Side-chain replacements in a nanobody against the NrdR ATP-cone domain

The target is the ATP-cone domain of the transcriptional repressor NrdR from Dechloromonas aromatica: PQVVKKNGLRTEFSRAKLRASLELALRKRPVSIESVDAAVADIEERLLSAGEREVTTQQLGELVMRELKKLDKVAYIRFASVYRNFEDVDA

The starting binder is a nanobody of 117 residues: QLQLVESGGGLVQAGGSMRLSCAASGFTDIDAMGWHRQAPGKQRELVAKIFLMFTNYDDSVKGRFTISRDNTKNTVYLQMNSLKVEDTAVYYCAALRYSGDRPRYYWGQGTQVTVSS

Backbone model:
């Protein structure tokens, strides 16, 4: 599916970028490579099963937070703190 | 010591392109990076920011500017296309780092971008 950014640009969903983002978010955390691979696969499955040809960055961010919460609470909290304030740029 | 160093600014004609770079040194961990700008007589304003695969842009630059980050180098870039005279400003690199639940913001010295008509 295509990812629709807030600036209106469309890009192809990238498994590699998603994986790199999860690895970075989980840096220094005790989470196996296998668990990260499973989380990437779960996100991809959810995007495909939704049947939409376009996904917002907000929807993608929510999926990432969902997986991080399952993988590591510390990484989840850190990600959520940055991401939620990130989307609220005018505050 | 923690430093952000901008480069790539200068003089460019309207309609032209320019790429800014910002290298972060001394950081072992950076959560998000971004670019702000300050035109003469105006307040500093957000231009673009990047967090993992997520990016956000000020409405005035959407479709013209692209932020990207090289995580292996802790370097952030701003590709500026279709430049306008109103893009003239000092551009500042910013980095956000959480220590626990508290954000810490770090700023570079700025690089001048001048767009002439």
């Amino acid at each position: 599916p295509q990812v629709v950014k807030k600036n209106g640009l469309r890009t192809e969903f990238s498994r590699a970028k998603l994986r790199a983002s999860l690895e970075l978010a989980l840096r220094k955390r005790p989470v196996s490579i296998e668990s990260v691979d499973a989380a990437v696969a779960d996100i991809e499955e959810r995007l495909l099963s939704a049947g939409e040809r376009e996904v917002t960055t907000q929807q993608l961010g929510e999926l990432v937070m969902r997986e991080l919460k399952k993988l590591d609470k510390v990484a989840y909290i850190r990600f959520a703190s940055v991401y939620r304030n990130f989307e609220d740029v005018d505050a | 010591q923690l430093q952000l160093v901008e480069s790539g600014g200068g003089l460019v004609q309207a309609g032209g392109s320019m790429r800014l770079s910002c290298a972060a040194s001394g950081f072992t961990d950076i959560d998000a990076m971004g670019w702000h700008r300050q035109a003469p007589g105006k307040q500093r304003e957000l231009v673009a920011k990047i967090f993992l695969m997520f990016t956000n842009y000020d409405d005035s630059v959407k479709g013209r500017f692209t932020i990207s980050r090289d995580n292996t180098k802790n370097t952030v870039y701003l590709q500026m296309n279709s430049l306008k005279v109103e893009d003239t400003a000092v551009y500042y690199c910013a980095a956000l780092r959480y220590s626990g639940d508290r954000p810490r913001y770090y700023w570079g010295q700025g690089t001048q971008v001048t767009v002439s008509s």

Residues are numbered sequentially along each chain, without an antibody numbering scheme. All structures and binding outcomes here are computed predictions, with no measurements behind them.

The site is mostly helical. It combines a hydrophobic surface, including target L18, L24, L60, F79, V82, Y83 and F86, with charged target residues such as K6, R27, R78 and E87. The starting binder lays CDR2 across the hydrophobic surface, sets CDR1 against the arginines and reaches target S81 and V82 with CDR3. Each mutant is made from the baseline, meaning the best design so far, and compared with it. Replacements are always in the binder.

1. M53I+Y98F changes a methionine that lies against target L18, S21 and L60, and a tyrosine that rests on target S81 and V82. Against the baseline, the prediction reads worse. Binder I53 keeps only target L60, while F98 adds contact with target R78 and a backbone hydrogen bond to R27. Binder D29 and D31 lose their salt bridges to target R78. Thinner packing and lost charge pairing may both contribute, but neither replacement can be blamed alone.

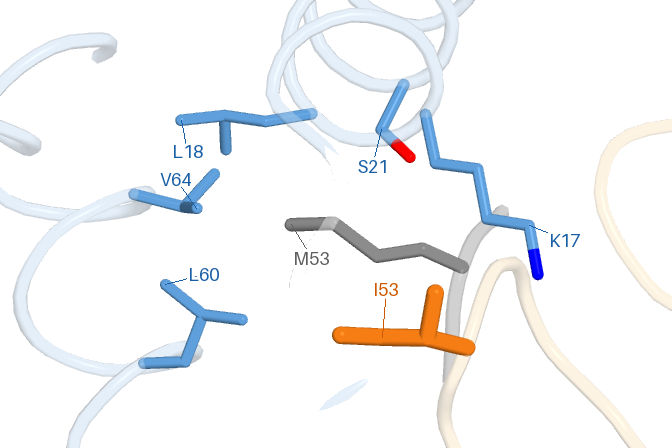
M53I is shown with the old side chain in gray, the new one in orange, and target K17, L18, S21, L60 and V64 in blue. The close-ups each come from a single predicted structure, whose polar contacts are dashed; the discussion ignores those that don't recur across predictions.

2. M53I+T55I pairs the same methionine replacement with one at a threonine that only grazes target K5 and F86. If tested, this mutant should come out behind the baseline. Binder I53 now touches target K17, L18 and L60, with backbone hydrogen bonds to K6 and S21, and binder I55 meets target K6. However, binder D29 loses its bridge to target R78, and D31 leaves target V82. The added contacts apparently do not repay these losses.

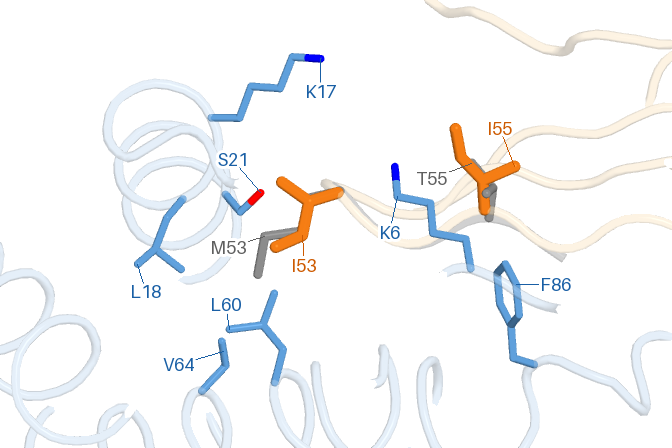
M53I+T55I is shown with target K6, K17, L18, S21, L60, V64 and F86.

3. F51W enlarges a ring that sits among target F79, V82, Y83 and F86. Benchmarked against the baseline, it ranks far lower for predicted binding. No reliable bound arrangement emerges, so there are no new contacts to read. A plausible inference is that this aromatic cluster has room for a phenyl ring but not the wider indole.

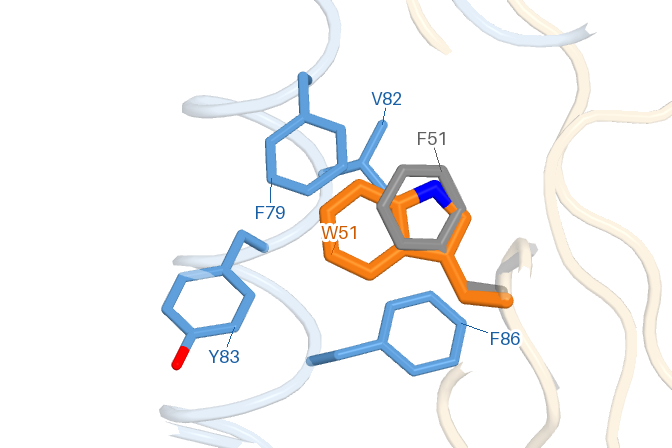
F51W is shown with target F79, V82, Y83 and F86.

4. F54Q puts an amide in place of a ring that contacts target L60, G61, F79, Y83 and F86. It leaves the binder's predicted hold far looser than the baseline's. The mutant cannot be placed on the target with confidence. Glutamine probably covers this nonpolar surface poorly, and burying an amide without hydrogen-bond partners is costly.

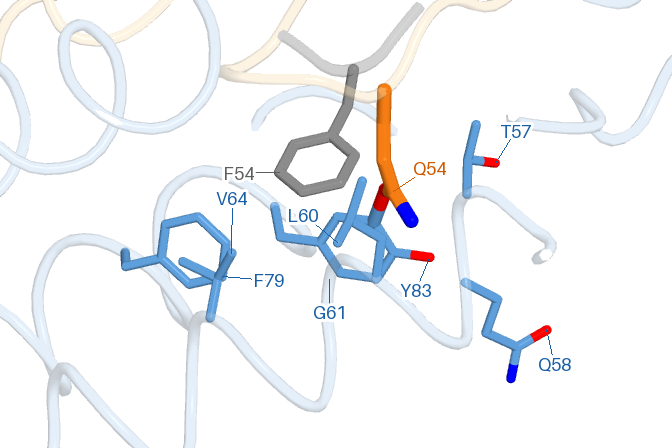
F54Q is shown with target T57, Q58, L60, G61, V64, F79 and Y83.

5. T55I+N56S alters the lightly engaged threonine and an asparagine that lies on target F86 and hydrogen-bonds to its backbone. The computed verdict is roughly equivalent, so the starting design remains the baseline. Binder S56 still touches target F86 but lacks the hydrogen bond, and I55 only brushes target K6 and F86. That bond seems to be worth little, unless the two replacements offset each other.

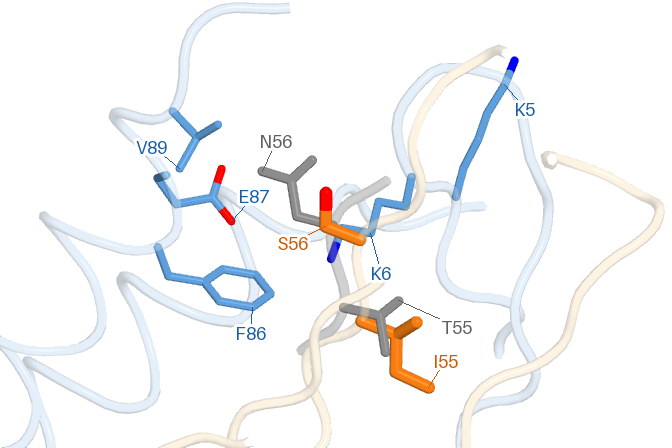
T55I+N56S is shown with target K5, K6, F86, E87 and V89.

6. N56K replaces the same asparagine, beside target F86, with a longer, positively charged side chain. In a binding test, it would be expected to finish ahead of the baseline. The lysine stays on target F86, reaches V89 and forms a salt bridge with E87, while binder Y98 gains a backbone hydrogen bond to target R78. Lysine likely suits this spot because its hydrocarbon stem can cover nonpolar neighbors while its tip meets the acid. N56K is carried forward.

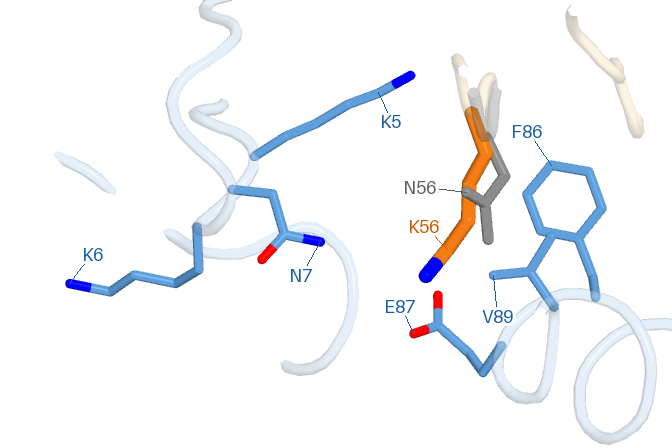
N56K is shown with target K5, K6, N7, F86, E87 and V89.

7. F51G+M53W removes the ring seated among target F79, V82, Y83 and F86, and enlarges the residue on target L18, S21 and L60. Set beside the new baseline, the mutant ranks lower for computed binding. The binder shifts, and G51 makes no lasting contact. Binder W53 spreads over target K17, S21, T57, L60 and F79 and hydrogen-bonds to S21, but the CDR1 salt bridges to target R78 disappear. Tryptophan may partly compensate for the missing ring, though the two effects cannot be separated.

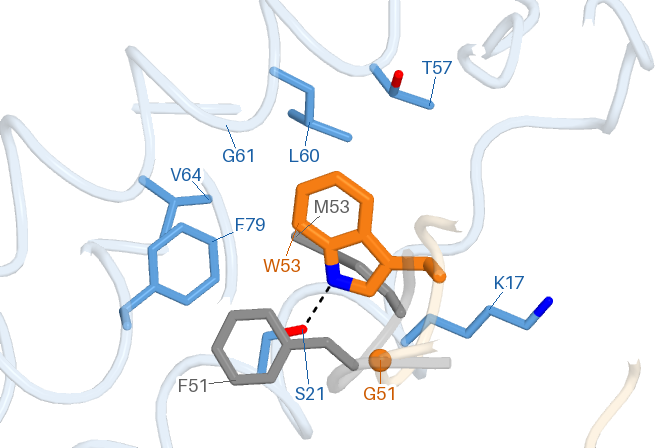
F51G+M53W is shown with target K17, S21, T57, L60, G61, V64 and F79.

8. K56S shortens the lysine that touches target F86 and V89 and pairs with E87. The modelled grip ends up looser than the baseline's. Serine retains only target F86, and binder Y98 loses its backbone bond to target R78. Since neither serine nor asparagine pairs with target E87, reach and charge are the likely sources of lysine's advantage.

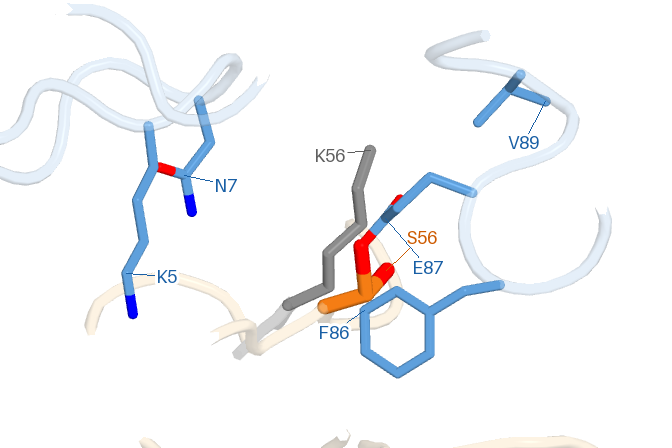
K56S is shown with target K5, N7, F86, E87 and V89.

9. M53V puts a short, branched side chain where methionine spans target L18, S21 and L60. Mutant versus baseline, the predicted result is worse. Valine keeps the backbone hydrogen bond to target S21 but packs only against L60, and a new hydrogen bond from binder Y105 to target N85 does not rescue it. This single replacement suggests that methionine's long, flexible chain fits the surface better, in keeping with the isoleucine and tryptophan mutants.

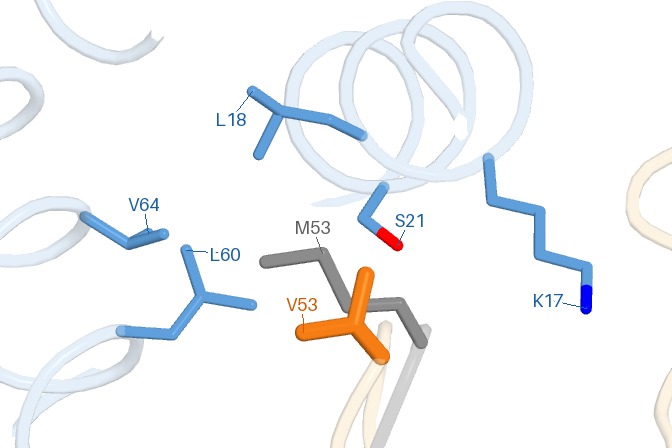
M53V is shown with target K17, L18, S21, L60 and V64.

10. K49L replaces a lysine that leans on target F86 and hydrogen-bonds to its backbone. If assayed, it should trail the baseline. Leucine preserves the packing but cannot donate the bond. Binder F54 also loses target L60, and Y98 its bond to target R78, although binder I30 gains a backbone bond to target R27. The lysine's amino group probably helps keep CDR2 seated.

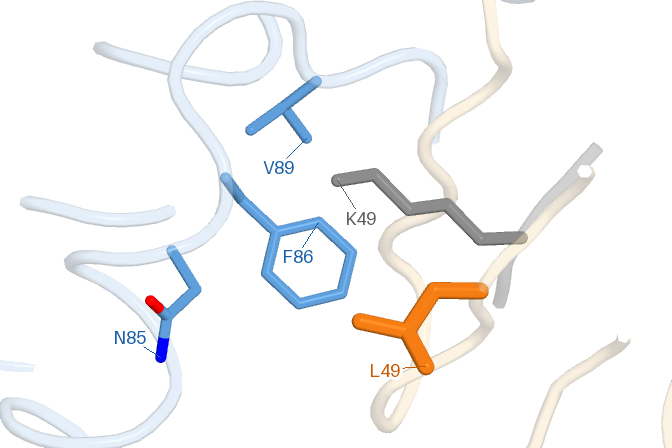
K49L is shown with target N85, F86 and V89.

11. F54Y+L96Q adds a hydroxyl to the ring lying against target L60, G61, F79, Y83 and F86, and swaps a leucine that skims target V82 for an amide. Compared with the baseline, the mutant ranks far lower in predicted affinity. It yields no dependable model of the complex. As with F54Q, a polar group at position 54 may be poorly tolerated, but L96Q could share the responsibility.

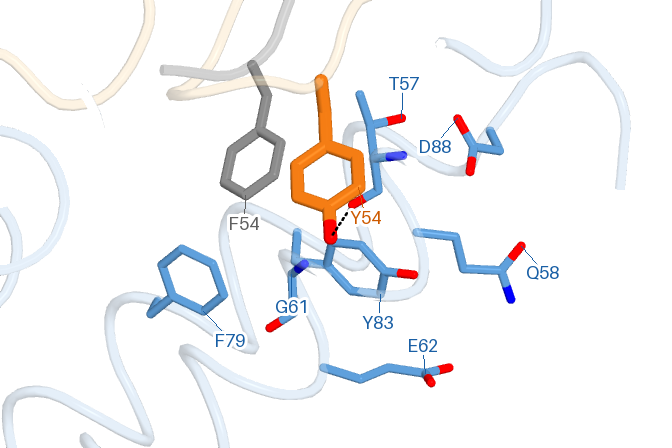
F54Y is shown with target T57, Q58, G61, E62, F79, Y83 and D88.

12. D29E+F51M lengthens the acid that bridges target R27 and R78, and replaces the ring among target F79, V82, Y83 and F86 with a flexible chain. Together they leave the computed hold much looser than the baseline's. The binder shifts, with E29 keeping its bridge to target R27 and touching L24, and M51 missing target Y83. Neither CDR1 acid now pairs with target R78. Altered charge geometry and weaker aromatic packing are both plausible causes.

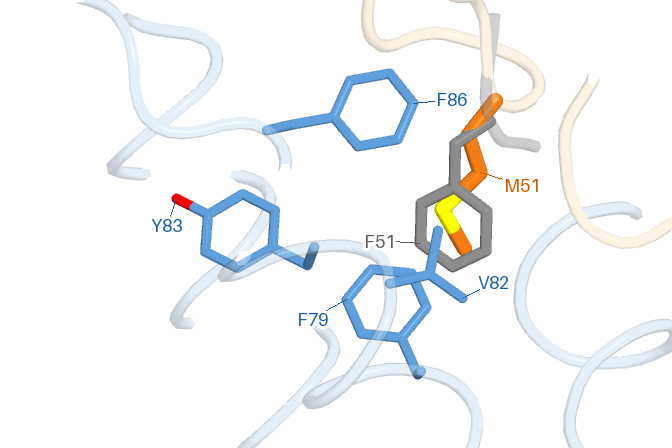
F51M is shown with target F79, V82, Y83 and F86.

13. I30T places a smaller, polar residue between the CDR1 aspartates, where isoleucine hardly reaches target R27. Relative to the baseline, the prediction comes back worse. Threonine makes only glancing contact with target L24, A25, R78 and V82. Both aspartates lose their bridges to target R78, and binder D31 comes off target V82. Isoleucine may therefore matter by shaping the loop that presents its neighbors.

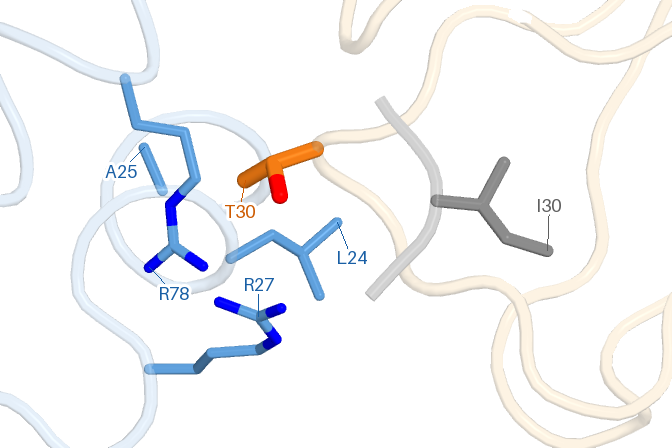
I30T is shown with target L24, A25, R27 and R78, the old binder being overlaid on the new pose.

14. F51V trades the ring that contacts target F79, V82, Y83 and F86 for a small aliphatic group. If tested, it should fall far behind the baseline. Valine misses target Y83, and target R78 loses its salt bridges to CDR1 and its bond to binder Y98. With tryptophan, glycine and methionine also appearing in poorer mutants, the position seems to need phenylalanine's particular shape as well as its hydrophobicity.

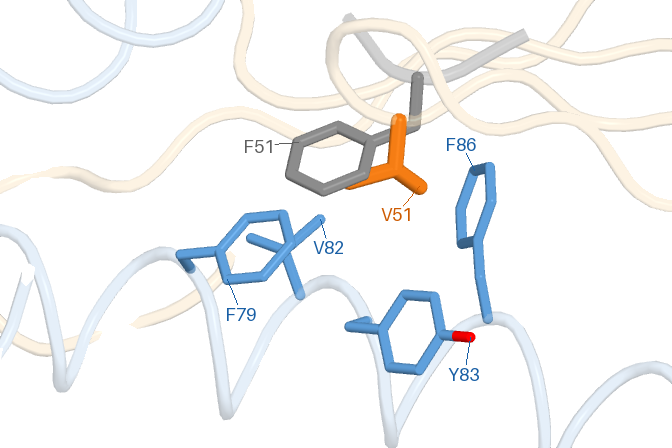
F51V is shown with target F79, V82, Y83 and F86.

15. R104Y+Y105H changes two CDR3 residues that have no persistent contact with the target. Benchmarked against the baseline, this mutant ranks higher for predicted binding. Neither new residue engages the target steadily, and the only added contact is binder D31 packing against target R78. The contacts do not explain the gain or show which replacement supplies it. Both join N56K in the baseline.

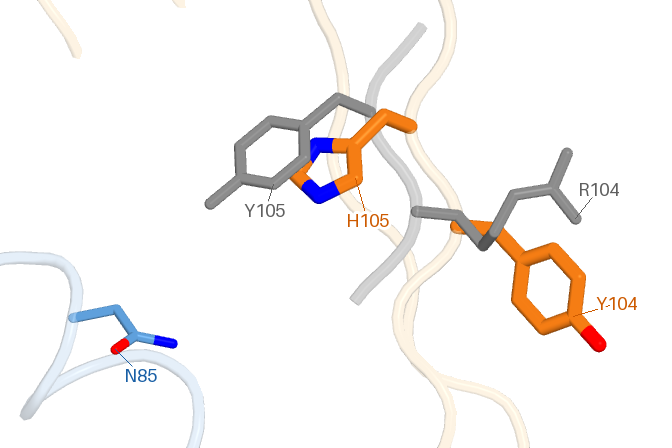
R104Y+Y105H is shown with target N85.

16. T55I, now on its own, replaces a threonine that lightly touches target K6 and F86. It leaves the predicted hold about as it was, and the baseline keeps threonine. Isoleucine merely grazes target F86, so its extra hydrophobic surface presumably finds little to cover.

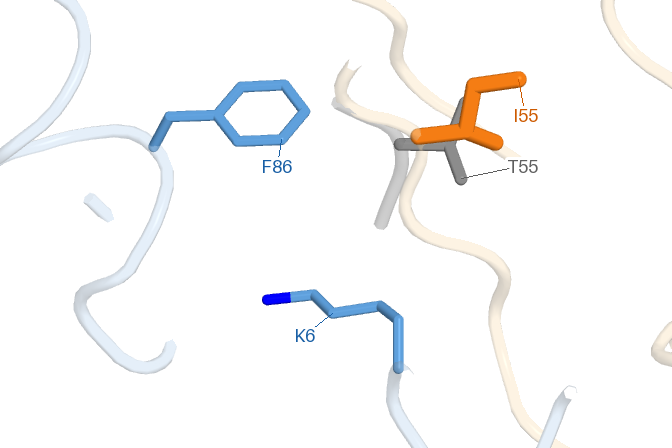
T55I is shown with target K6 and F86.

17. I30F introduces a ring at the CDR1 position that just brushes target R27. Against the baseline, the computed call is far worse. Phenylalanine makes the same marginal contact, but target R78 loses its salt bridge to binder D29 and its backbone bond with binder Y98. As with threonine, the damage appears indirect, which supports a role for isoleucine in positioning the loop.

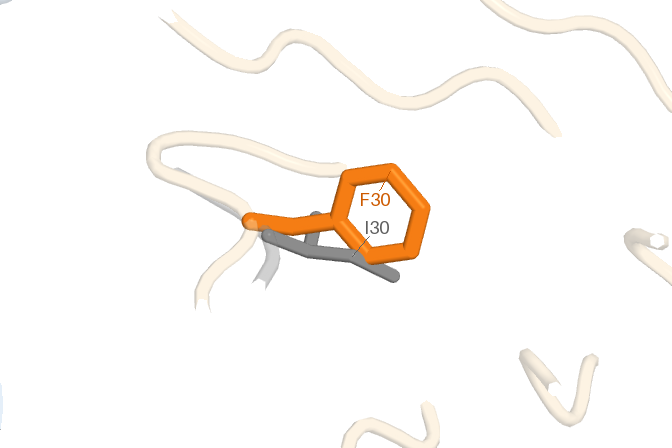
I30F is shown with no target residue near enough to be drawn.

18. P103L replaces a CDR3 proline that makes no sustained target contact. Put to the test, it should come out ahead of the baseline. Leucine settles against target S81, V82 and N85, and binder K56 adds contacts with target K6 and E87 and a hydrogen bond to the F86 backbone. In exchange, binder D31 stops packing against target R78, and Y98 gives up target V82 and its bond to R78. The new packing, perhaps helped by a freer backbone, likely outweighs these losses. P103L is kept.

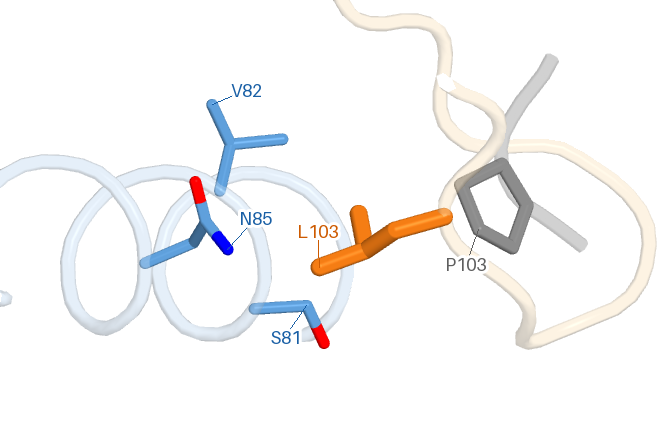
P103L is shown with target S81, V82 and N85.

The best design overall is N56K+P103L+R104Y+Y105H, which ranks far above the start for predicted binding and has a confidently modelled interface. Its sequence is: QLQLVESGGGLVQAGGSMRLSCAASGFTDIDAMGWHRQAPGKQRELVAKIFLMFTKYDDSVKGRFTISRDNTKNTVYLQMNSLKVEDTAVYYCAALRYSGDRLYHYWGQGTQVTVSS

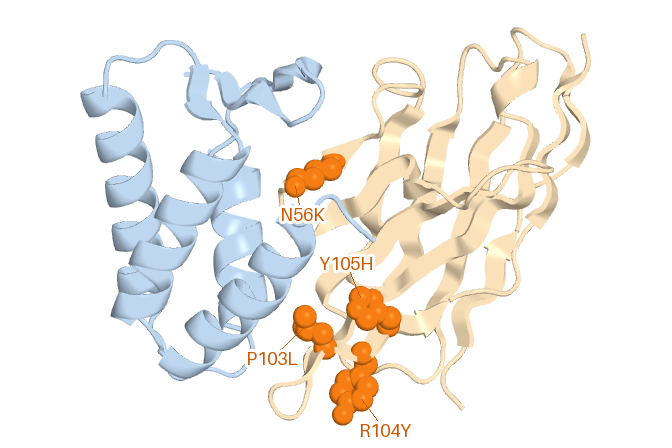
The whole final complex is shown with the target in pale blue, the binder in pale orange and the side chains that differ from the start as orange spheres.

Against this target, the predictions favor a hydrophobic CDR2 core. Binder F51 and F54 meet the aromatic cluster of target F79, Y83 and F86, while binder L52 covers target L24 and a flexible M53 extends to target L18 and L60. Every mutant that alters either phenylalanine or the methionine is predicted to bind less well.

Around that core, they favor well-placed charges: aspartates at binder 29 and 31 for the target arginines, especially R78, a lysine at 49 for the backbone of target F86, and a lysine at 56 for target E87. Isoleucine is preferred at binder 30 despite its slight contact, whereas binder 55 accepts threonine or isoleucine. In CDR3, they favor a leucine at 103 that joins Y98 on the target helix around S81, along with the Y104 and H105 pair, whose benefit remains unexplained.

The predictions argue against resizing the ring at binder 51, adding polarity at 54, using short branched side chains at 53, or giving up the lysines at 49 and 56. They also warn against replacements that pull CDR1 off target R78, a loss that recurs among the poorer mutants even when the change lies in another loop.